Fitting an antibody to the surface of YtxJ

An antibody at this site must cover exposed hydrophobic side chains while accommodating the polar loops and charges of both signs around them. Burying a greasy surface is generally favorable, but a polar group stripped of water needs a new partner. The target is the bacillithiol system redox-active protein YtxJ from Paenimyroides baculatum, and the binder is an antibody Fv.

Target sequence: MNWKVLENSNQIEEIKEASHNKLQLIFKHSTRCIISKMALKNFENDFLLHDVIDAYYLDLIDYRSISNEIADDFRITHQSPQILLIKDGKVVYNESHESIDANVLKEFV

Starting antibody: VH: EVQLVESGGGLVQPGGSLRLSCAASGFTFSSATMHWVRQAPGKGLEWVGLIFPKNGVAIYDPKFQDRATISADNSKNTAYLQMNSLRAEDTAVYYCARSERLALAYWGQGTLVTVSS VL: DIQMTQSPSSLSASVGDRVTITCRASRDVGEYGNWYQQKPGKAPKVLIYYLNKLQEGVPSRFSGSGSGTDYTLTISSLQPEDFATYYCLQTGDDSYTFGQGTKVEIK

Here is the predicted structure of the unmutated complex.
Amino acid sequence: MNWKVLENSNQIEEIKEASHNKLQLIFKHSTRCIISKMALKNFENDFLLHDVIDAYYLDLIDYRSISNEIADDFRITHQSPQILLIKDGKVVYNESHESIDANVLKEFV
Amino acid sequence: EVQLVESGGGLVQPGGSLRLSCAASGFTFSSATMHWVRQAPGKGLEWVGLIFPKNGVAIYDPKFQDRATISADNSKNTAYLQMNSLRAEDTAVYYCARSERLALAYWGQGTLVTVSS
Amino acid sequence: DIQMTQSPSSLSASVGDRVTITCRASRDVGEYGNWYQQKPGKAPKVLIYYLNKLQEGVPSRFSGSGSGTDYTLTISSLQPEDFATYYCLQTGDDSYTFGQGTKVEIK
């Protein structure tokens, strides 16, 4: 799976702008957490929507401040692991922890 | 609604093995995360490991990694714990649990394994 | 390996007392701290997840607070049915780690 790496605060605005033309996904990942590791692996195995969703990976150990900025900007409580789906500059779907399921994203396409 | 039932406990000789079952109902087993936790008599809780039944991947506390195997059978909605080379300190009540929001939200009643010569 | 240290190891209190149990993690576990109650001969029961979220069906006298390095379970007014052992658990690392437990005895 080809992740775009979210490592710079400027990318938050780029994601919002791009979301007007193509759905944007942020996967918040805690690299030490078992549940987060498995959620990521399962998501990578199940995610087939590359043509219609841009997928970003956010490392929560290295870039927690970016995660907090996303939470403030979109008014979505930070959680880990967490996915956010962004359309027209707004989060239209989020899910966390054991409930993360890439197959649900088909409902937004 | 959610039910977890452990079985397979009993008396085992030192050096022997245990194979425990956790029969699950009331939820989609293949999408859950299942855990094993044990408690020696008069002692605290000790996490053994977990499994993701969807893909069969298991993770263990390092102290058990050489001796334990956690597995799942999705057709039977059942998780298993196999432990080998048992010692007296492995005497414990063994619980299975299902996590939700990263917490162990649902527990079975436990099954006792006694390792005695 | 994360070590989880609970304090106190035991306490005795009267019905109506405020009881506080603290868990210290050797490494920041983020928001992944939770609390369990265990009565003799029974399986543990989750009280608090995500540091401060009350599990459905748990009485409101239980509350959680703190951070990923030091977090606390509070019972605002101890009841006779609260006689139990309490455990913290961290779930934010490569393995799950329980605290050693705190036994609460009712006078």

All structures and binding effects here are computed, not measured. Numbering runs sequentially along each chain. Antibody residues are labelled heavy or light, and unlabelled residues belong to the target. Each mutant is made from, and compared with, the template, meaning the best design so far.

Problem: Heavy R101 lies in CDR-H3. What does heavy R101→F do?

Solution: The mutant comes out about level in the prediction, so the template stays. A backbone hydrogen bond to E98 gives way to ring contacts with Q79 and H97. Elsewhere, heavy T33 gains a hydrogen bond to E98, while heavy K54 loses its salt bridge to D46. The gains and losses may cancel.

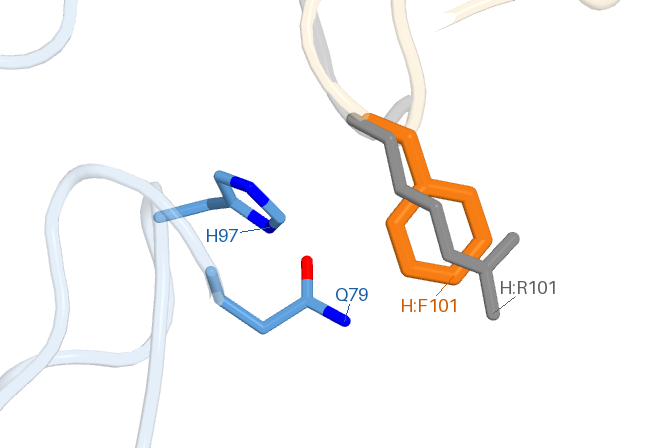
Heavy R101→F near Q79 and H97, with the old binder laid onto the new pose, the old side chain gray, the new one orange and target residues blue. Dashes in these pictures mark polar contacts in a single prediction; the text goes by what most predictions agree on, which may be fewer bonds.

Problem: How does light Y50→N, in CDR-L2, fare?

Solution: It comes out ahead in the prediction and becomes the template. The tyrosine rests against Q79, whereas asparagine only grazes Q79 and H97, and heavy L102 now reaches C33. A smaller side chain may suit this polar stretch better than a bulky ring.

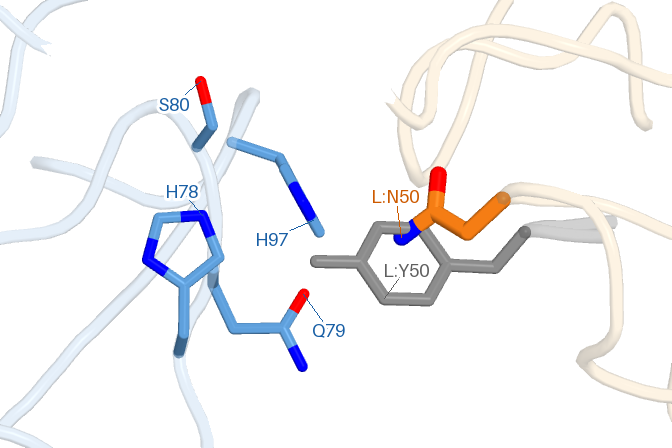
Light Y50→N beside H78, Q79, S80 and H97.

Problem: What follows from heavy V57→E with light Y32→F?

Solution: The prediction puts the pair ahead, and both changes are kept. The glutamate preserves valine's contact with M38 and adds a salt bridge to K41. Phenylalanine stays against S30 and S80 but gives up the C33 contact and the hydrogen bonds to S80, and heavy R101 loses its backbone bond to E98. The new charge pair plausibly outweighs these losses, though neither change is tested alone.

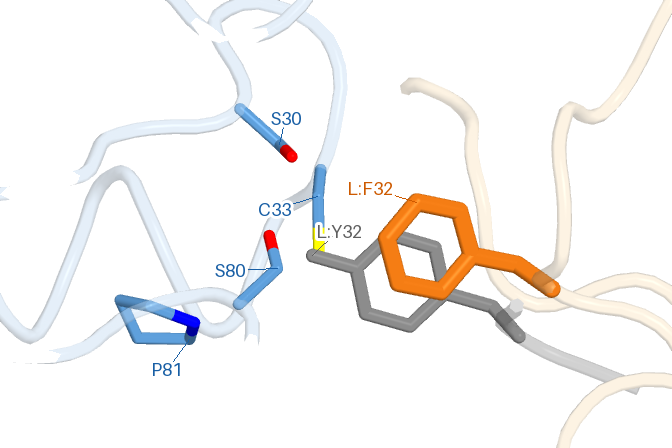
Light Y32→F among S30, C33, S80 and P81.

Problem: Where do heavy S99→N and light G92→E leave the design?

Solution: They leave it roughly even in the prediction and are not adopted. Light E92 forms a salt bridge with R32 and a backbone hydrogen bond with C33, where glycine hardly made contact. Heavy N99, however, loses serine's hydrogen bond to E98, which may offset that gain.

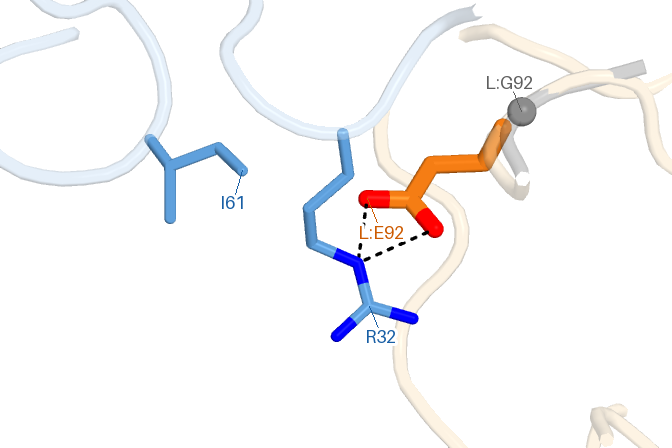
Light G92→E with R32 and I61.

Problem: Consider heavy L50→T, heavy R101→K, light D94→S and light Y96→F together. What happens?

Solution: This mutant comes out ahead in the prediction and is the new template. Light F96 touches both I34 and I35, where tyrosine reached only I34. Heavy T50 keeps leucine's contact with I34, and heavy W47 joins it. Light S94 trades a salt bridge with K37 for a backbone-to-backbone hydrogen bond with R32, while heavy K101 stays against H97 and restores the backbone bond to E98. Better coverage of the isoleucines is a reasonable explanation, but the credit belongs to the set.

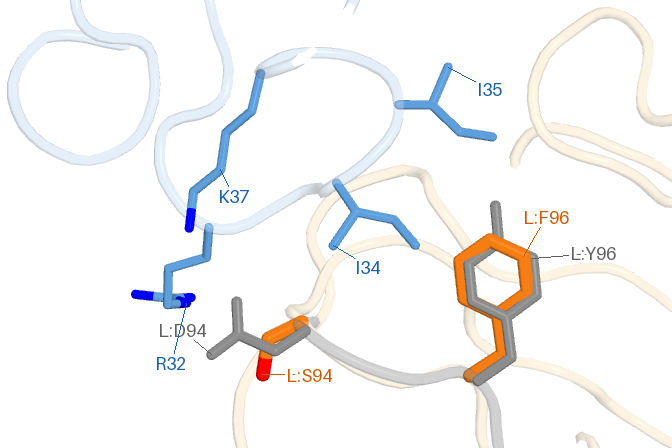
Light D94→S and light Y96→F near R32, I34, I35 and K37.

Problem: What is the effect of heavy S99→H alone?

Solution: The mutant falls behind in the prediction and is dropped. Histidine leans on I35 but forfeits serine's hydrogen bond to E98, and heavy E100 now sits close to that same carboxylate. Taking a donor away from an acid while bringing another acid near is probably costly.

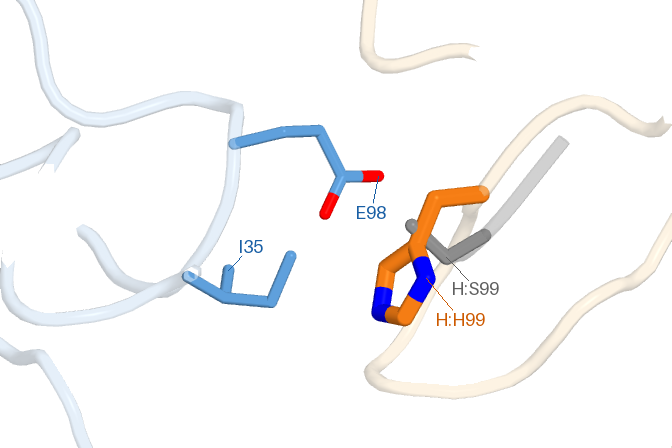
Heavy S99→H beside I35 and E98.

Problem: How do heavy K101→F, heavy L102→S and light F32→Y perform together?

Solution: They come out ahead in the prediction, and all enter the template. Heavy S102 exchanges leucine's nonpolar contacts with I35 and H97 for a hydrogen bond to H97 and a backbone bond to E98. Heavy F101 keeps lysine's contacts with H97 and E98. Light Y32 recovers the C33 contact and the hydrogen bonds to S80. These target loops seem to reward polar partners, although the individual contributions are not separated.

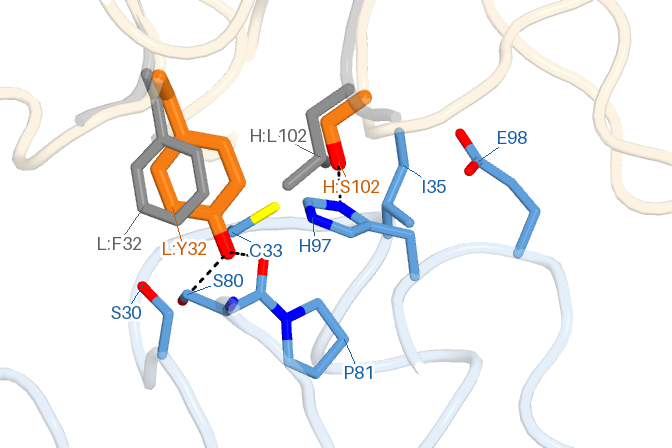
Light F32→Y and heavy L102→S with S30, C33, I35, S80, H97 and E98.

Problem: What about heavy K54→Y, light T91→N and light S94→D?

Solution: The prediction places this mutant behind, so the template stands. Heavy Y54 replaces the salt bridge to D46 with a hydrogen bond and contacts with N42 and D46. Light N91 remains marginal, while light D94 pairs with K37 and light D93 with R32. Meanwhile heavy T50, heavy F52 and heavy N55 lose I34, I35 and M38, respectively. The new salt bridges apparently cannot make up for the looser hydrophobic cover.

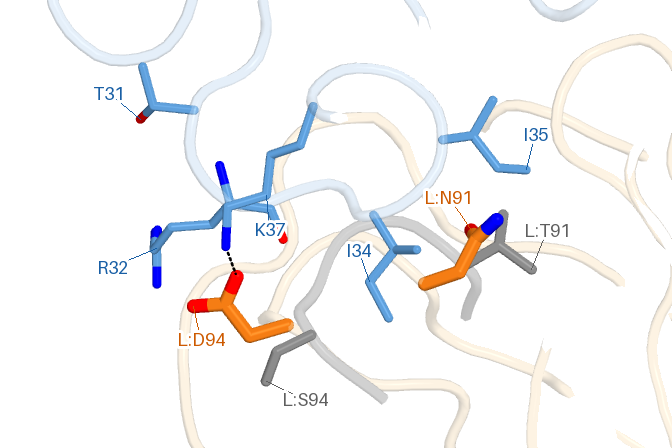
Light S94→D and light T91→N near T31, R32, I34, I35 and K37.

Problem: Suppose the changes are heavy T33→I, heavy F101→N and light S94→T. What results?

Solution: The prediction is about a tie, and none is kept. Heavy I33 reaches I35, M38 and E98, where threonine only skirted E98, but heavy F52 loses I35. Heavy N101 gives up the ring's contact with H97. Both it and light T94 retain their backbone hydrogen bonds, so the interface may simply be redistributing its packing.

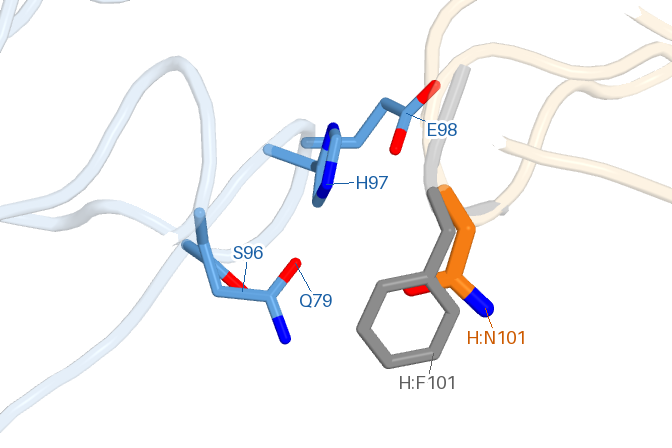
Heavy F101→N beside Q79, S96, H97 and E98.

Problem: How does a mutant with light T91→N, light S94→D and light F96→Y compare?

Solution: It comes out behind in the prediction and is set aside. Light D94 adds salt bridges to R32 and K37, and light N91, like threonine, scarcely meets C33. Light Y96 loses I35, although heavy T33 and heavy S102 move against it. Once again, extra charge pairs do not ensure a predicted gain.

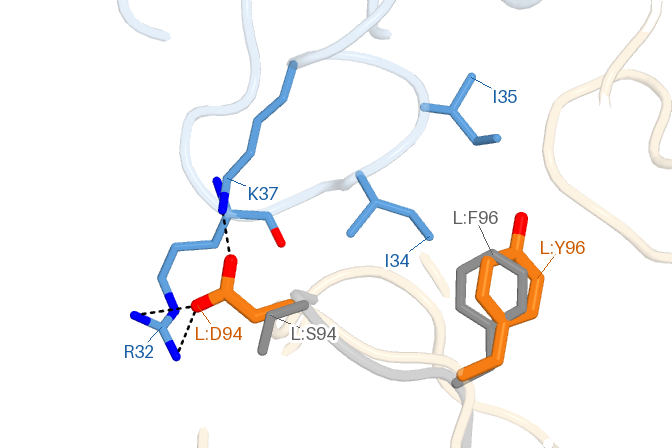
Light S94→D and light F96→Y with R32, I34, I35 and K37.

Problem: What happens when heavy S99→H is combined with light S94→Y?

Solution: The pair lands far behind in the prediction and is discarded. Light Y94 keeps the backbone bond to R32. Histidine again swaps the E98 hydrogen bond for contact with I35, and this time heavy S102 also loses its bonds to H97 and E98. That wider disruption may explain the larger drop.

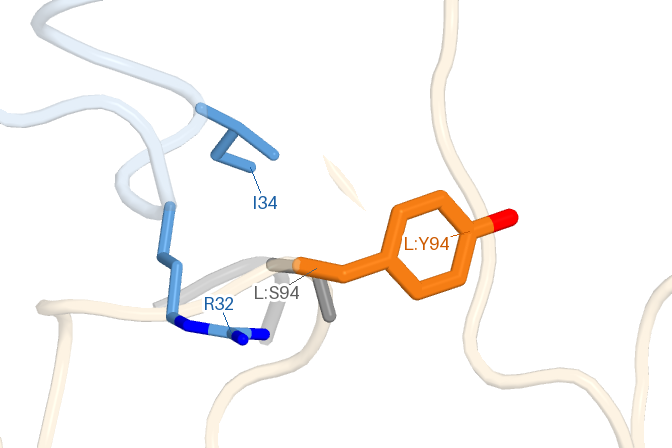
Light S94→Y near R32 and I34.

Problem: And light T91→N with light F96→Y, leaving light S94 in place?

Solution: This mutant trails in the prediction, leaving the template unchanged. Light N91 still only brushes C33, light Y96 loses I35, and heavy N55 slips off M38. These changes therefore carry a cost even without aspartate at light position 94.

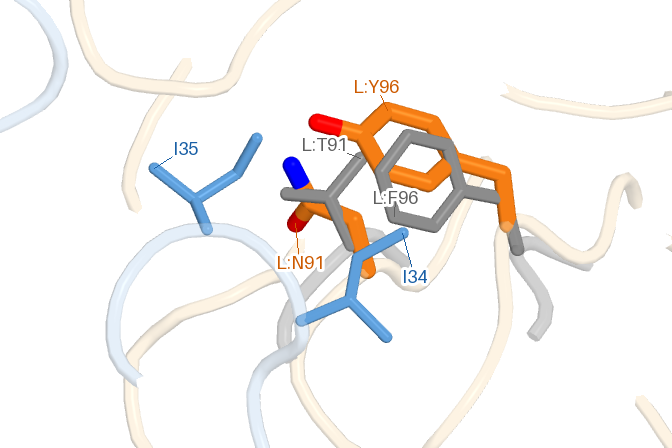
Light F96→Y and light T91→N beside I34 and I35.

Problem: What do heavy E100→Q, heavy S102→L and light G92→Q produce?

Solution: In the prediction they come out far behind, and none is retained. Leucine touches I35 and H97 but lacks serine's hydrogen bonds, and heavy S99 and heavy F101 also lose theirs to E98. Heavy Q100 has no steady contact, where glutamate had little. A hydrogen bond from light Q92 to S30 and a salt bridge from heavy R98 to E98 appear to be poor compensation for the lost network.

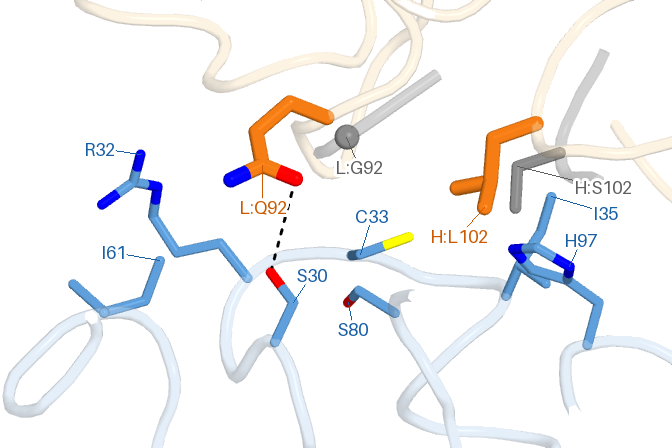
Heavy S102→L and light G92→Q among S30, R32, C33, I35 and H97.

Problem: Heavy F101→R and light N50→Y restore starting residues. How do they fare now?

Solution: The prediction leaves them far behind, and the template holds. Light Y50 now presses against H97, heavy R101 barely reaches it and loses the backbone bond to E98, and heavy S102 loses its bonds to both. Since arginine and phenylalanine were about level earlier, crowding by the tyrosine is a plausible cause, though the changes may act together.

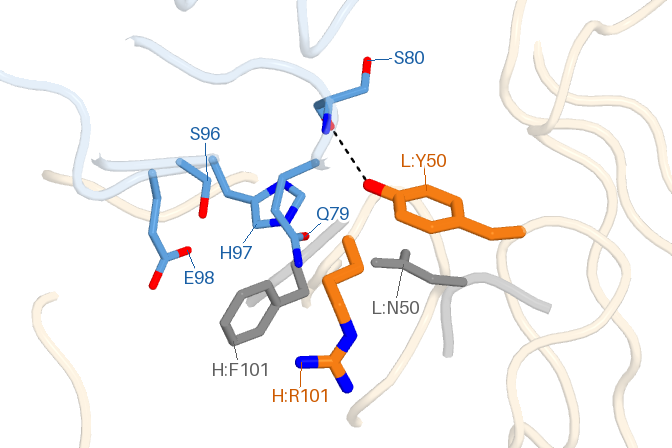
Heavy F101→R and light N50→Y near Q79, S80, S96, H97 and E98.

Problem: What does light F96→Y do by itself?

Solution: It comes out behind in the prediction, so phenylalanine stays. The ring keeps I34 but loses I35. Heavy T33 picks up I35, yet heavy W47 leaves I34 and heavy N55 leaves M38. Only a hydroxyl has been added, which suggests that a polar tip fits this hydrophobic spot poorly. It could also account for the earlier setbacks that included this change.

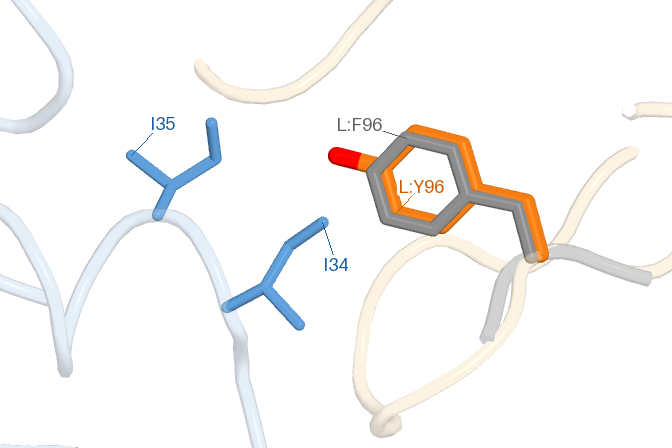
Light F96→Y next to I34 and I35.

Problem: How does the design respond to heavy T33→K, light T91→G and light D93→N?

Solution: It drops far behind in the prediction, and the changes are rejected. The original residues make only glancing contacts, heavy T33 with E98 and the light pair around C33. The mutant cannot be placed reliably on the target, so contacts cannot explain the result.

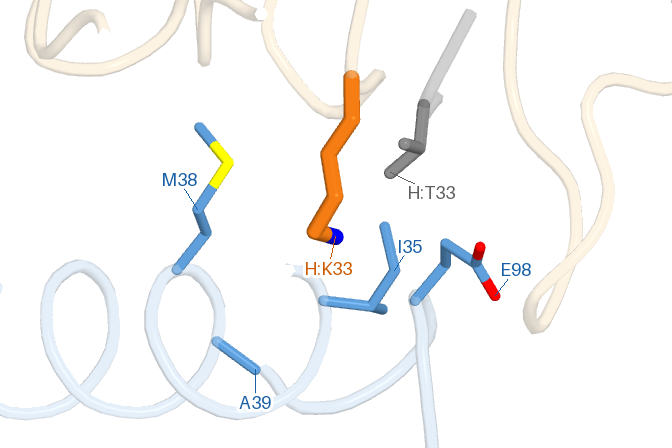
Heavy T33→K with I35, M38, A39 and E98.

Problem: What comes of pairing light G33→V with light F96→Y?

Solution: The mutant finishes behind in the prediction and is not kept. Neither glycine nor valine at light position 33 makes steady contact with the target. Light Y96 again loses I35, so the tyrosine is probably enough to explain the outcome.

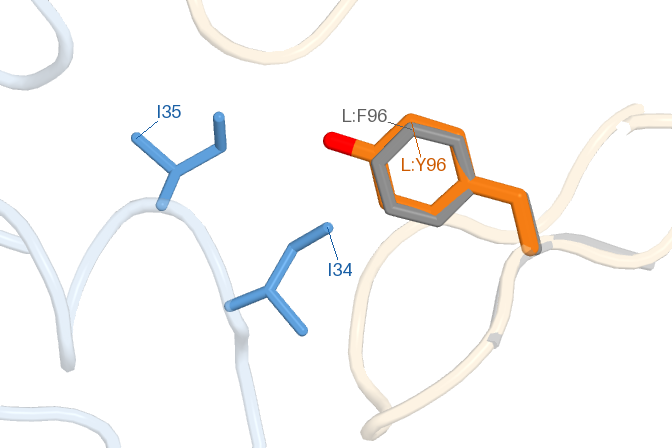
Light F96→Y alongside I34 and I35.

Problem: What is the result of heavy F52→Y and heavy I59→N, both in CDR-H2?

Solution: They come out about level in the prediction, and the template stays. Heavy Y52 keeps M38 and trades contact with I35 for a hydrogen bond to the backbone of I34. Heavy N59 touches I34 as isoleucine did, though heavy T50 no longer does. Here the added hydroxyl finds a partner, which may balance the lost packing.

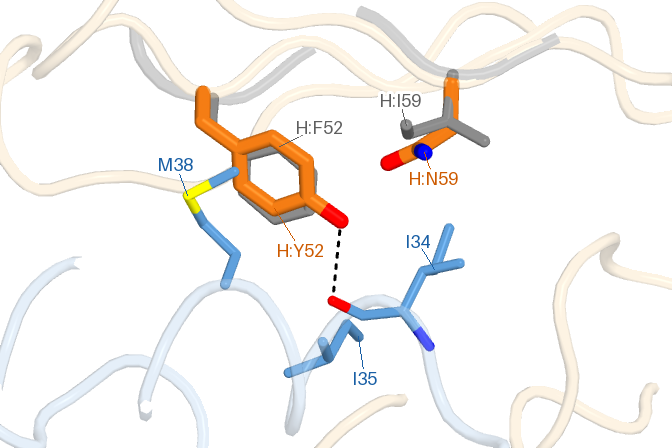
Heavy F52→Y and heavy I59→N near I34, I35 and M38.

The best design overall is the template established by the seventh mutant. It comes out far ahead of the start in the prediction, with a confidently modelled interface. Its net changes are heavy L50→T, heavy V57→E, heavy R101→F, heavy L102→S, light Y50→N, light D94→S and light Y96→F.

Final antibody: VH: EVQLVESGGGLVQPGGSLRLSCAASGFTFSSATMHWVRQAPGKGLEWVGTIFPKNGEAIYDPKFQDRATISADNSKNTAYLQMNSLRAEDTAVYYCARSEFSALAYWGQGTLVTVSS VL: DIQMTQSPSSLSASVGDRVTITCRASRDVGEYGNWYQQKPGKAPKVLIYNLNKLQEGVPSRFSGSGSGTDYTLTISSLQPEDFATYYCLQTGDSSFTFGQGTKVEIK

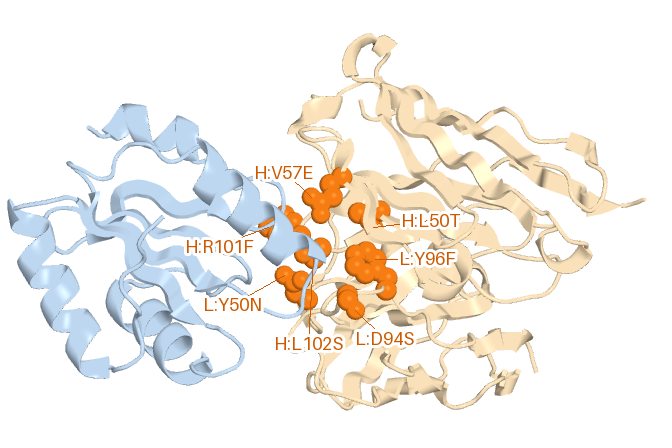
The whole final complex, with the target pale blue, the binder pale orange and side chains that differ from the start as orange spheres.

The predictions favor a binder that closely covers I34, I35 and M38. Light F96, heavy W47, heavy F52 and heavy I59 supply nonpolar surface there, assisted by heavy T50 and heavy N55. The clearest preference is phenylalanine over tyrosine at light position 96.

At H97 and E98, they favor small hydrogen-bonding residues, heavy S99 and heavy S102, with asparagine rather than tyrosine nearby at light position 50. Heavy position 101 is more tolerant, since several side chains support its backbone bond to E98. Around these regions, the best design pairs heavy K54 with D46, heavy E57 with K41 and light E31 with R64. Light Y32 hydrogen-bonds to S80, and light S94 bonds backbone to backbone with R32.

The predictions disfavor histidine at heavy position 99 and combinations that break up the hydrogen bonds around H97 and E98. They also give no reason to chase salt bridges to R32 or K37, since no mutant that adds them comes out ahead.